Mutations in a minibinder directed at flagellar protein FlbD

A tyrosine in an extended strand near the C terminus of FlbD lay at the heart of the site, ringed by side chains of the starting 85-residue minibinder. The target was this flagellar protein from Bacillota, or possibly one domain of it. All structures and binding outcomes were computed, and none was tested by experiment.

Target sequence: MIQVSRLNGSVFFINPIHIENFEETPDTVITLTNGKKLIVRENAESLIEQLRAFYHSVGGLKVVIQYQSQEHPNE

Starting binder: SASPKEVKRAMRRIIRRLRKKGLITSGVIARKKSPENPNAYIHTLTLQVNVSAEEMLKAVKKVLSEEKDELVRELLKKIIEALEQ

The two are predicted to dock like this:
């Protein structure tokens, strides 16, 4: 289990097998495999480290890419 | 250029596909405003890989060969480039 905090400070635990992804925009949102979303106080880096510790990371390899998007107003 | 919504959807698709194949344990999407352009966002995709770099590279190249969506293909190419560094 990984431990997370809701914005109001209450603590709860999530089985990592149910986590699809994390998003920071700018709040950290956990998306579960059933589509449910949870907003938590922990930042994405903290959650990545908890997941790594939970899975006993095989090699510790991390791939990072960036992409720039642009809002296109109604024109 | 792609909208923030399109980039987010493409990154989610990549995370789903790679996680389903057992290649990653997690994927993280972070978005922030560009410091230089108020109408632009910088998206960061971080993947925690569950296999060797060599196995990951081979597998992502195969996924790229199957993918039709041009934005998803572009993001997969960036992942390949990162793995080849």

That tyrosine was Tyr67. The binder's second strand paired with the target strand carrying it, its first strand paired with the segment around target Phe22, and its first and third helices flanked these pairings. Each round mutated the best design so far, termed the template.

In round 1, p.Lys8Gln+p.Arg12Gln+p.Ser34Tyr came out level in the prediction and was not kept. Both basic residues of the first helix had formed salt bridges with target Glu23. Gln8 substituted a hydrogen bond, while Gln12 and the loop residue Tyr34 only grazed the target, suggesting that these charge pairs were dispensable.

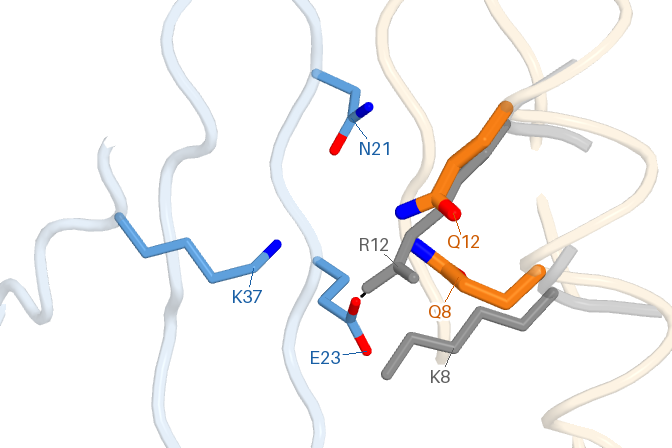
Binder p.Arg12Gln and p.Lys8Gln near target Asn21, Glu23 and Lys37, with old side chains in gray, new ones in orange and target residues in blue. Here and below, any dashes link polar atoms that lie close in one sampled model; a bond that most other predictions lack is treated as absent in the text.

Round 2, p.Ser1Phe+p.Leu45Ile+p.Leu47Ile, gave a comparable predicted binder, leaving the template unchanged. The second-strand isoleucines preserved the backbone hydrogen bonds to target Ile65 and Val63, as suits a strand-favoring residue. Phe1 traded the serine's side-chain bond to target His72 for contact with Gln70.

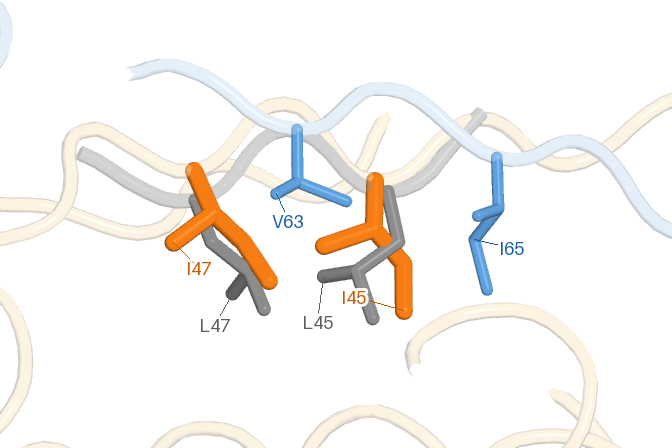
Binder p.Leu45Ile and p.Leu47Ile beside target Val63 and Ile65, with the old binder superimposed.

With p.Ala2His+p.Leu45Asp+p.Lys78Glu, round 3 also finished even in the prediction and was set aside. His2 lost contact with target Tyr67. Asp45 no longer rested against target Ile65 but kept its backbone bond, while Glu78 still touched Ile65 and binder Met11 now reached it, perhaps compensating.

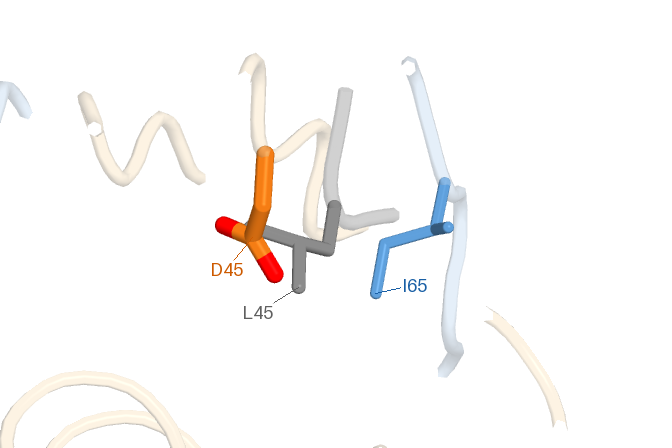
Binder p.Leu45Asp beside target Ile65.

Round 4 tested p.Arg19Gln, which left predicted binding about the same and was dropped. The first-helix arginine had hydrogen-bonded to the backbone of target Pro16 and Ile19, whereas glutamine found no stable partner. Those bonds apparently contributed little, or were offset as binder Arg12 switched from target Glu23 to Glu20.

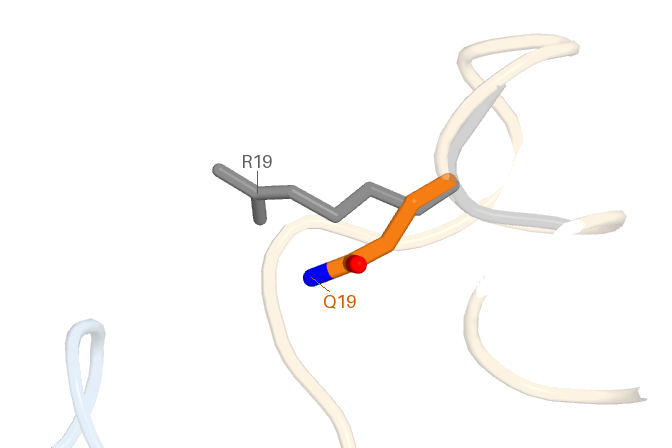
Binder p.Arg19Gln with the old binder superimposed and no target residue near enough to draw.

The p.Leu83Ile variant of round 5 was an equivalent predicted binder and was not retained. Leucine at the end of the third helix had leaned on target Val63, which isoleucine hardly reached, so this contact seemed minor.

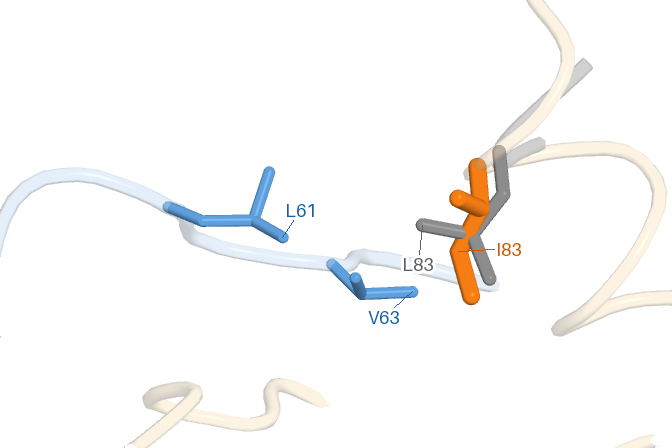
Binder p.Leu83Ile near target Leu61 and Val63.

In round 6, p.Val28Leu+p.Asn37Arg+p.Lys78Leu came out neither ahead nor behind in the prediction, and the template stood. First-strand Leu28 stayed against target Phe22 but exchanged Ile48 for Leu51, one hydrophobic neighbor for another. Arg37 remained peripheral, and Leu78 met target Ile65 as the lysine had.

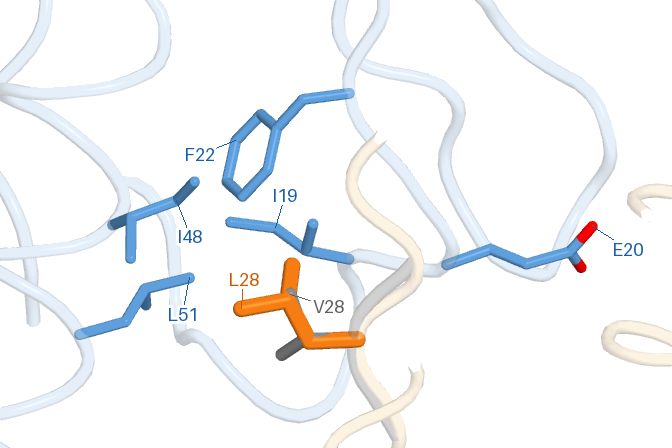
Binder p.Val28Leu near target Phe22, Ile48 and Leu51, with the old binder superimposed.

Round 7 introduced p.Lys8Phe+p.Thr25Ser+p.Leu71Ile, a similar predicted binder that was not adopted. Phe8 lay against target Glu23 without a salt bridge, while Ser25 and Ile71 withdrew from target Tyr55 and Tyr67, respectively. First-strand backbone bonds were also lost, and the contacts did not explain why this was tolerated.

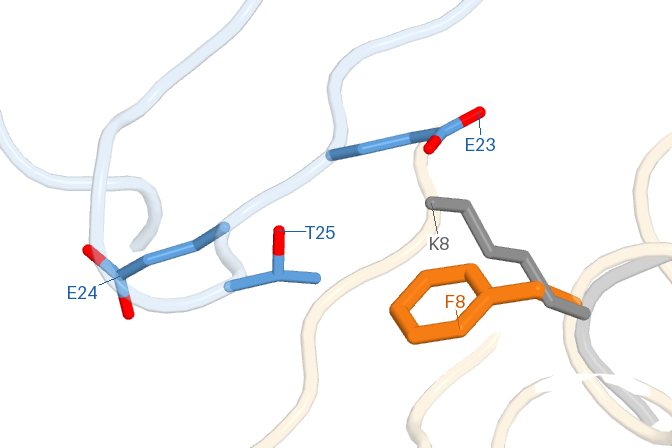
Binder p.Lys8Phe beside target Glu23, Glu24 and Thr25.

For p.Ala40His+p.Ile79Met in round 8, the prediction was again a tie, and the starting design remained the template. His40, in the second strand, added a hydrogen bond to target Gln68 and contact with Gln70, while Met79 maintained contact with Ile65. Extra polar contacts may gain little where water competes for them.

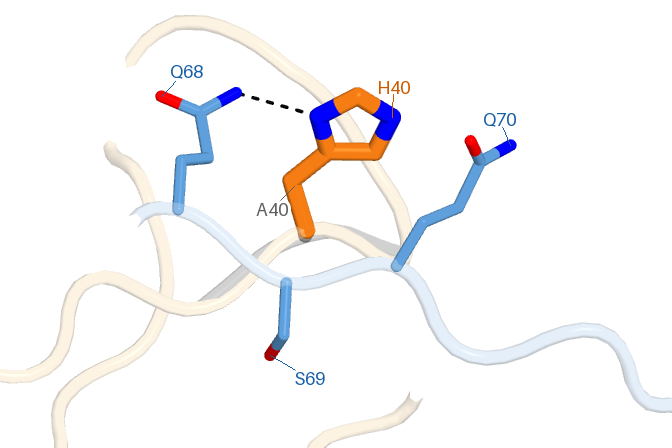
Binder p.Ala40His near target Gln68, Ser69 and Gln70, with the old binder superimposed.

Round 9, p.Arg31Val+p.Thr46Ile, came out ahead in the prediction and became the template. In the second strand, Thr46 had touched target Lys62 and Val64; Ile46 kept Val64 and reached Ile48 and Tyr55 on the target helix. In the first strand, Val31 added a backbone bond with target Phe22 to that with Glu24, and its side chain met Glu23 rather than Thr25. Hydrophobic burial and closer strand pairing were both plausible causes, but were not separated.

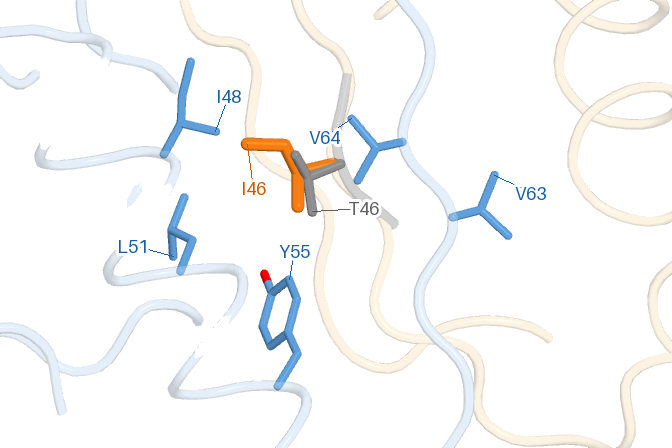
Binder p.Thr46Ile among target Ile48, Leu51, Tyr55 and Val64, with the old binder superimposed.

Round 10 applied p.Val31Leu+p.Ile46Met+p.Glu74Asp and yielded a better predicted binder, which was carried forward. Leu31 reproduced the valine's contacts, and the shorter Asp74 largely let go of target Tyr67. Met46 left Tyr55 but engaged target Phe22 and Leu51 alongside Ile48 and Val64. Its long, flexible side chain may have fitted this hydrophobic pocket more fully, although the gain belonged to the combination.

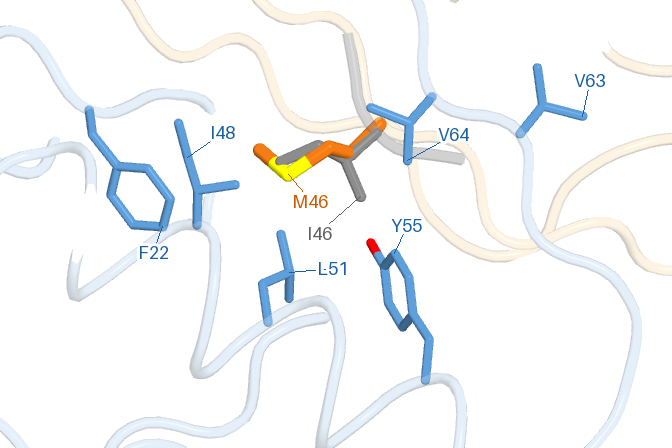
Binder p.Ile46Met among target Phe22, Ile48, Leu51, Tyr55 and Val64.

In round 11, p.Met46Thr fell far behind in the prediction and was discarded. Restoring threonine removed the contacts with target Phe22 and Leu51, leaving Ile48, Val64 and a renewed contact with Lys62. Binder Ser26 also lost target Tyr55, and Lys8 its salt bridge. This single mutation established the importance of position 46 in the model, presumably because a short, polar side chain underfilled the pocket.

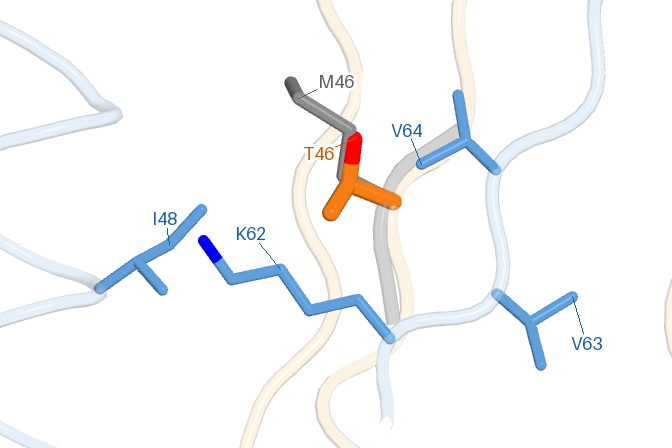
Binder p.Met46Thr near target Ile48, Lys62 and Val64, with the old binder superimposed.

A much poorer predicted binder resulted from p.Gly27Phe in round 12, so glycine stayed. This first-strand glycine had only skirted target Ile19 and Glu20. The phenylalanine pressed against Glu20, and although binder Lys33 gained a backbone bond to Glu24, binder Ile29 lost its bond to Glu20, Val28 lost Ile19, and Met46 lost Phe22. The bulky ring probably displaced the strand and disturbed the adjoining pocket.

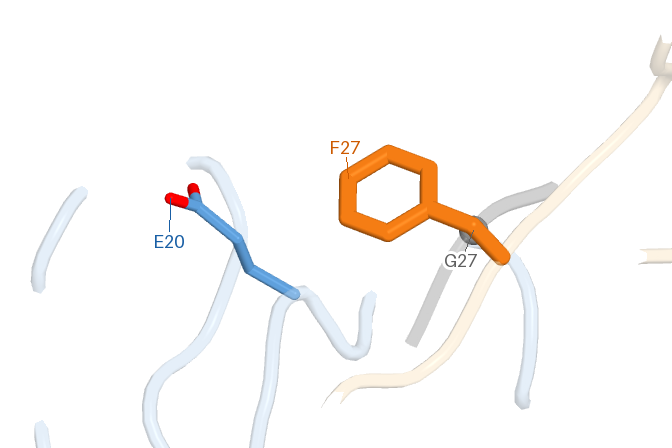
Binder p.Gly27Phe against target Glu20.

Round 13, p.Leu31Ala, came out behind in the prediction and was rejected. Alanine retained the backbone bonds to target Phe22 and Glu24 and still touched Glu23, so the contacts offered no clear explanation. Less buried surface or alanine's weak preference for strands might have been responsible.

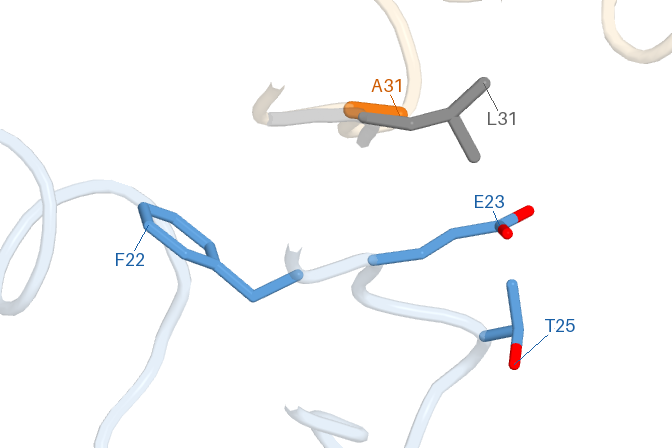
Binder p.Leu31Ala near target Phe22, Glu23 and Thr25.

The p.Ala82Glu mutation of round 14 made a better predicted binder and entered the template. Alanine in the third helix had fallen just short of target Val63, Val64 and Ile65, whereas glutamate settled against Val63. No salt bridge appeared, suggesting that its methylene groups covered the valine while the carboxylate could remain in water.

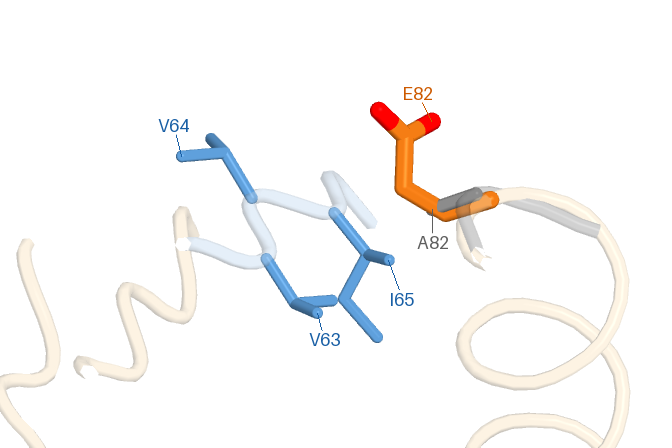
Binder p.Ala82Glu beside target Val63, Val64 and Ile65.

In round 15, p.Val7Ala+p.Met46Ile produced a poorer predicted binder and was not kept. Ala7, in the first helix, held target Tyr67 but lost Ser69. Ile46 retained Ile48, Leu51 and Val64 and regained Tyr55, yet missed Phe22. This agreed with a preference for methionine, although the smaller residue at position 7 could also have contributed.

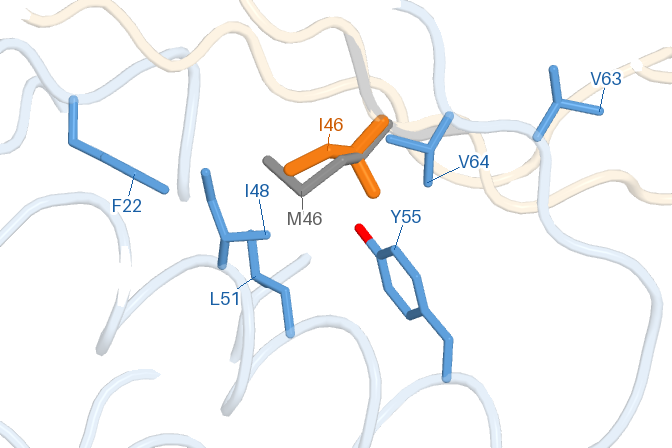
Binder p.Met46Ile among target Phe22, Ile48, Leu51, Tyr55 and Val64.

Round 16, p.His43Asn, drew level in the prediction, and the template kept histidine. Asparagine preserved the second strand's backbone bond to target Tyr67 and the hydrogen bond to Ser69, while giving up close packing against Ser69. The imidazole ring thus appeared unnecessary when those bonds survived.

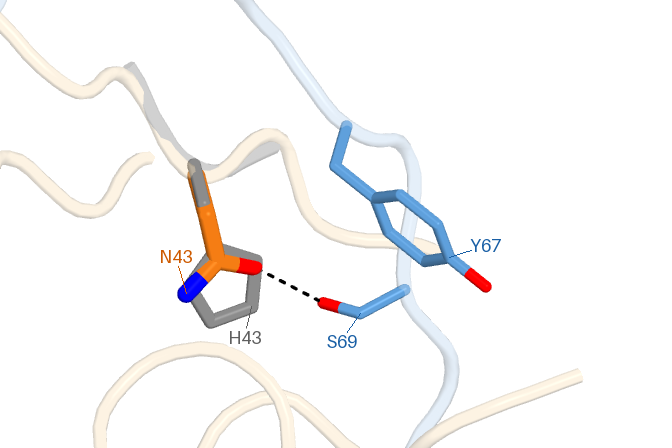
Binder p.His43Asn near target Tyr67 and Ser69.

With p.Lys32Gly, round 17 came out behind in the prediction and was not adopted. The first-strand lysine had lain against target Ala44 and formed a salt bridge with Glu45, whereas glycine merely brushed Glu24. The lost interactions, added backbone flexibility, or both could account for the decline.

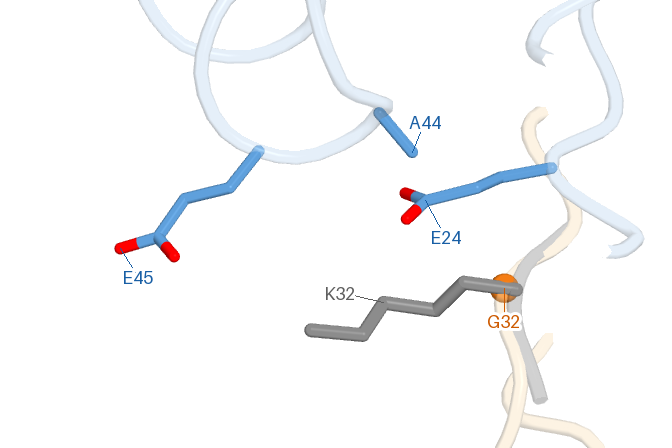
Binder p.Lys32Gly near target Glu24, Ala44 and Glu45.

The best design was therefore that of round 14, p.Arg31Leu+p.Thr46Met+p.Glu74Asp+p.Ala82Glu relative to the start. It was a far better predicted binder than the starting design, with a confidently modeled interface.

Final binder: SASPKEVKRAMRRIIRRLRKKGLITSGVIALKKSPENPNAYIHTLMLQVNVSAEEMLKAVKKVLSEEKDELVRDLLKKIIEELEQ

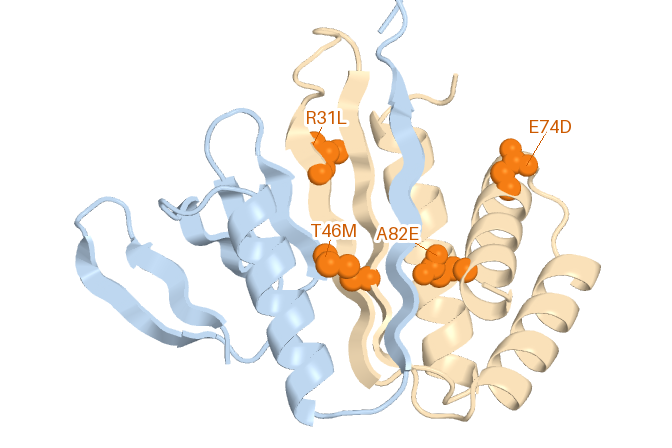
The final complex, with the target in pale blue, the binder in pale orange and side chains differing from the start as orange spheres.

Overall, the predictions favored a binder that paired its strands with target Glu20 to Glu24 and Leu61 to Ser69, and filled the pocket formed by target Phe22, Ile48, Leu51 and Val64. Binder position 46 fared best with a long, flexible hydrophobic side chain, methionine. The predictions also preferred glycine to phenylalanine at 27, leucine to alanine at 31, lysine at 32 facing target Glu45, and glutamate at 82, long enough to reach target Val63. Binder Val7, Leu71, Leu75 and Ile79 provided nonpolar cover for target Tyr67 or Ile65, though their individual contributions were not isolated. The first-helix charges and positions 40, 43 and 83 tolerated the substitutions tried. The changes to avoid, according to the models, were a short polar residue at 46, bulk at 27, and trimming the side chains at 31 or 32.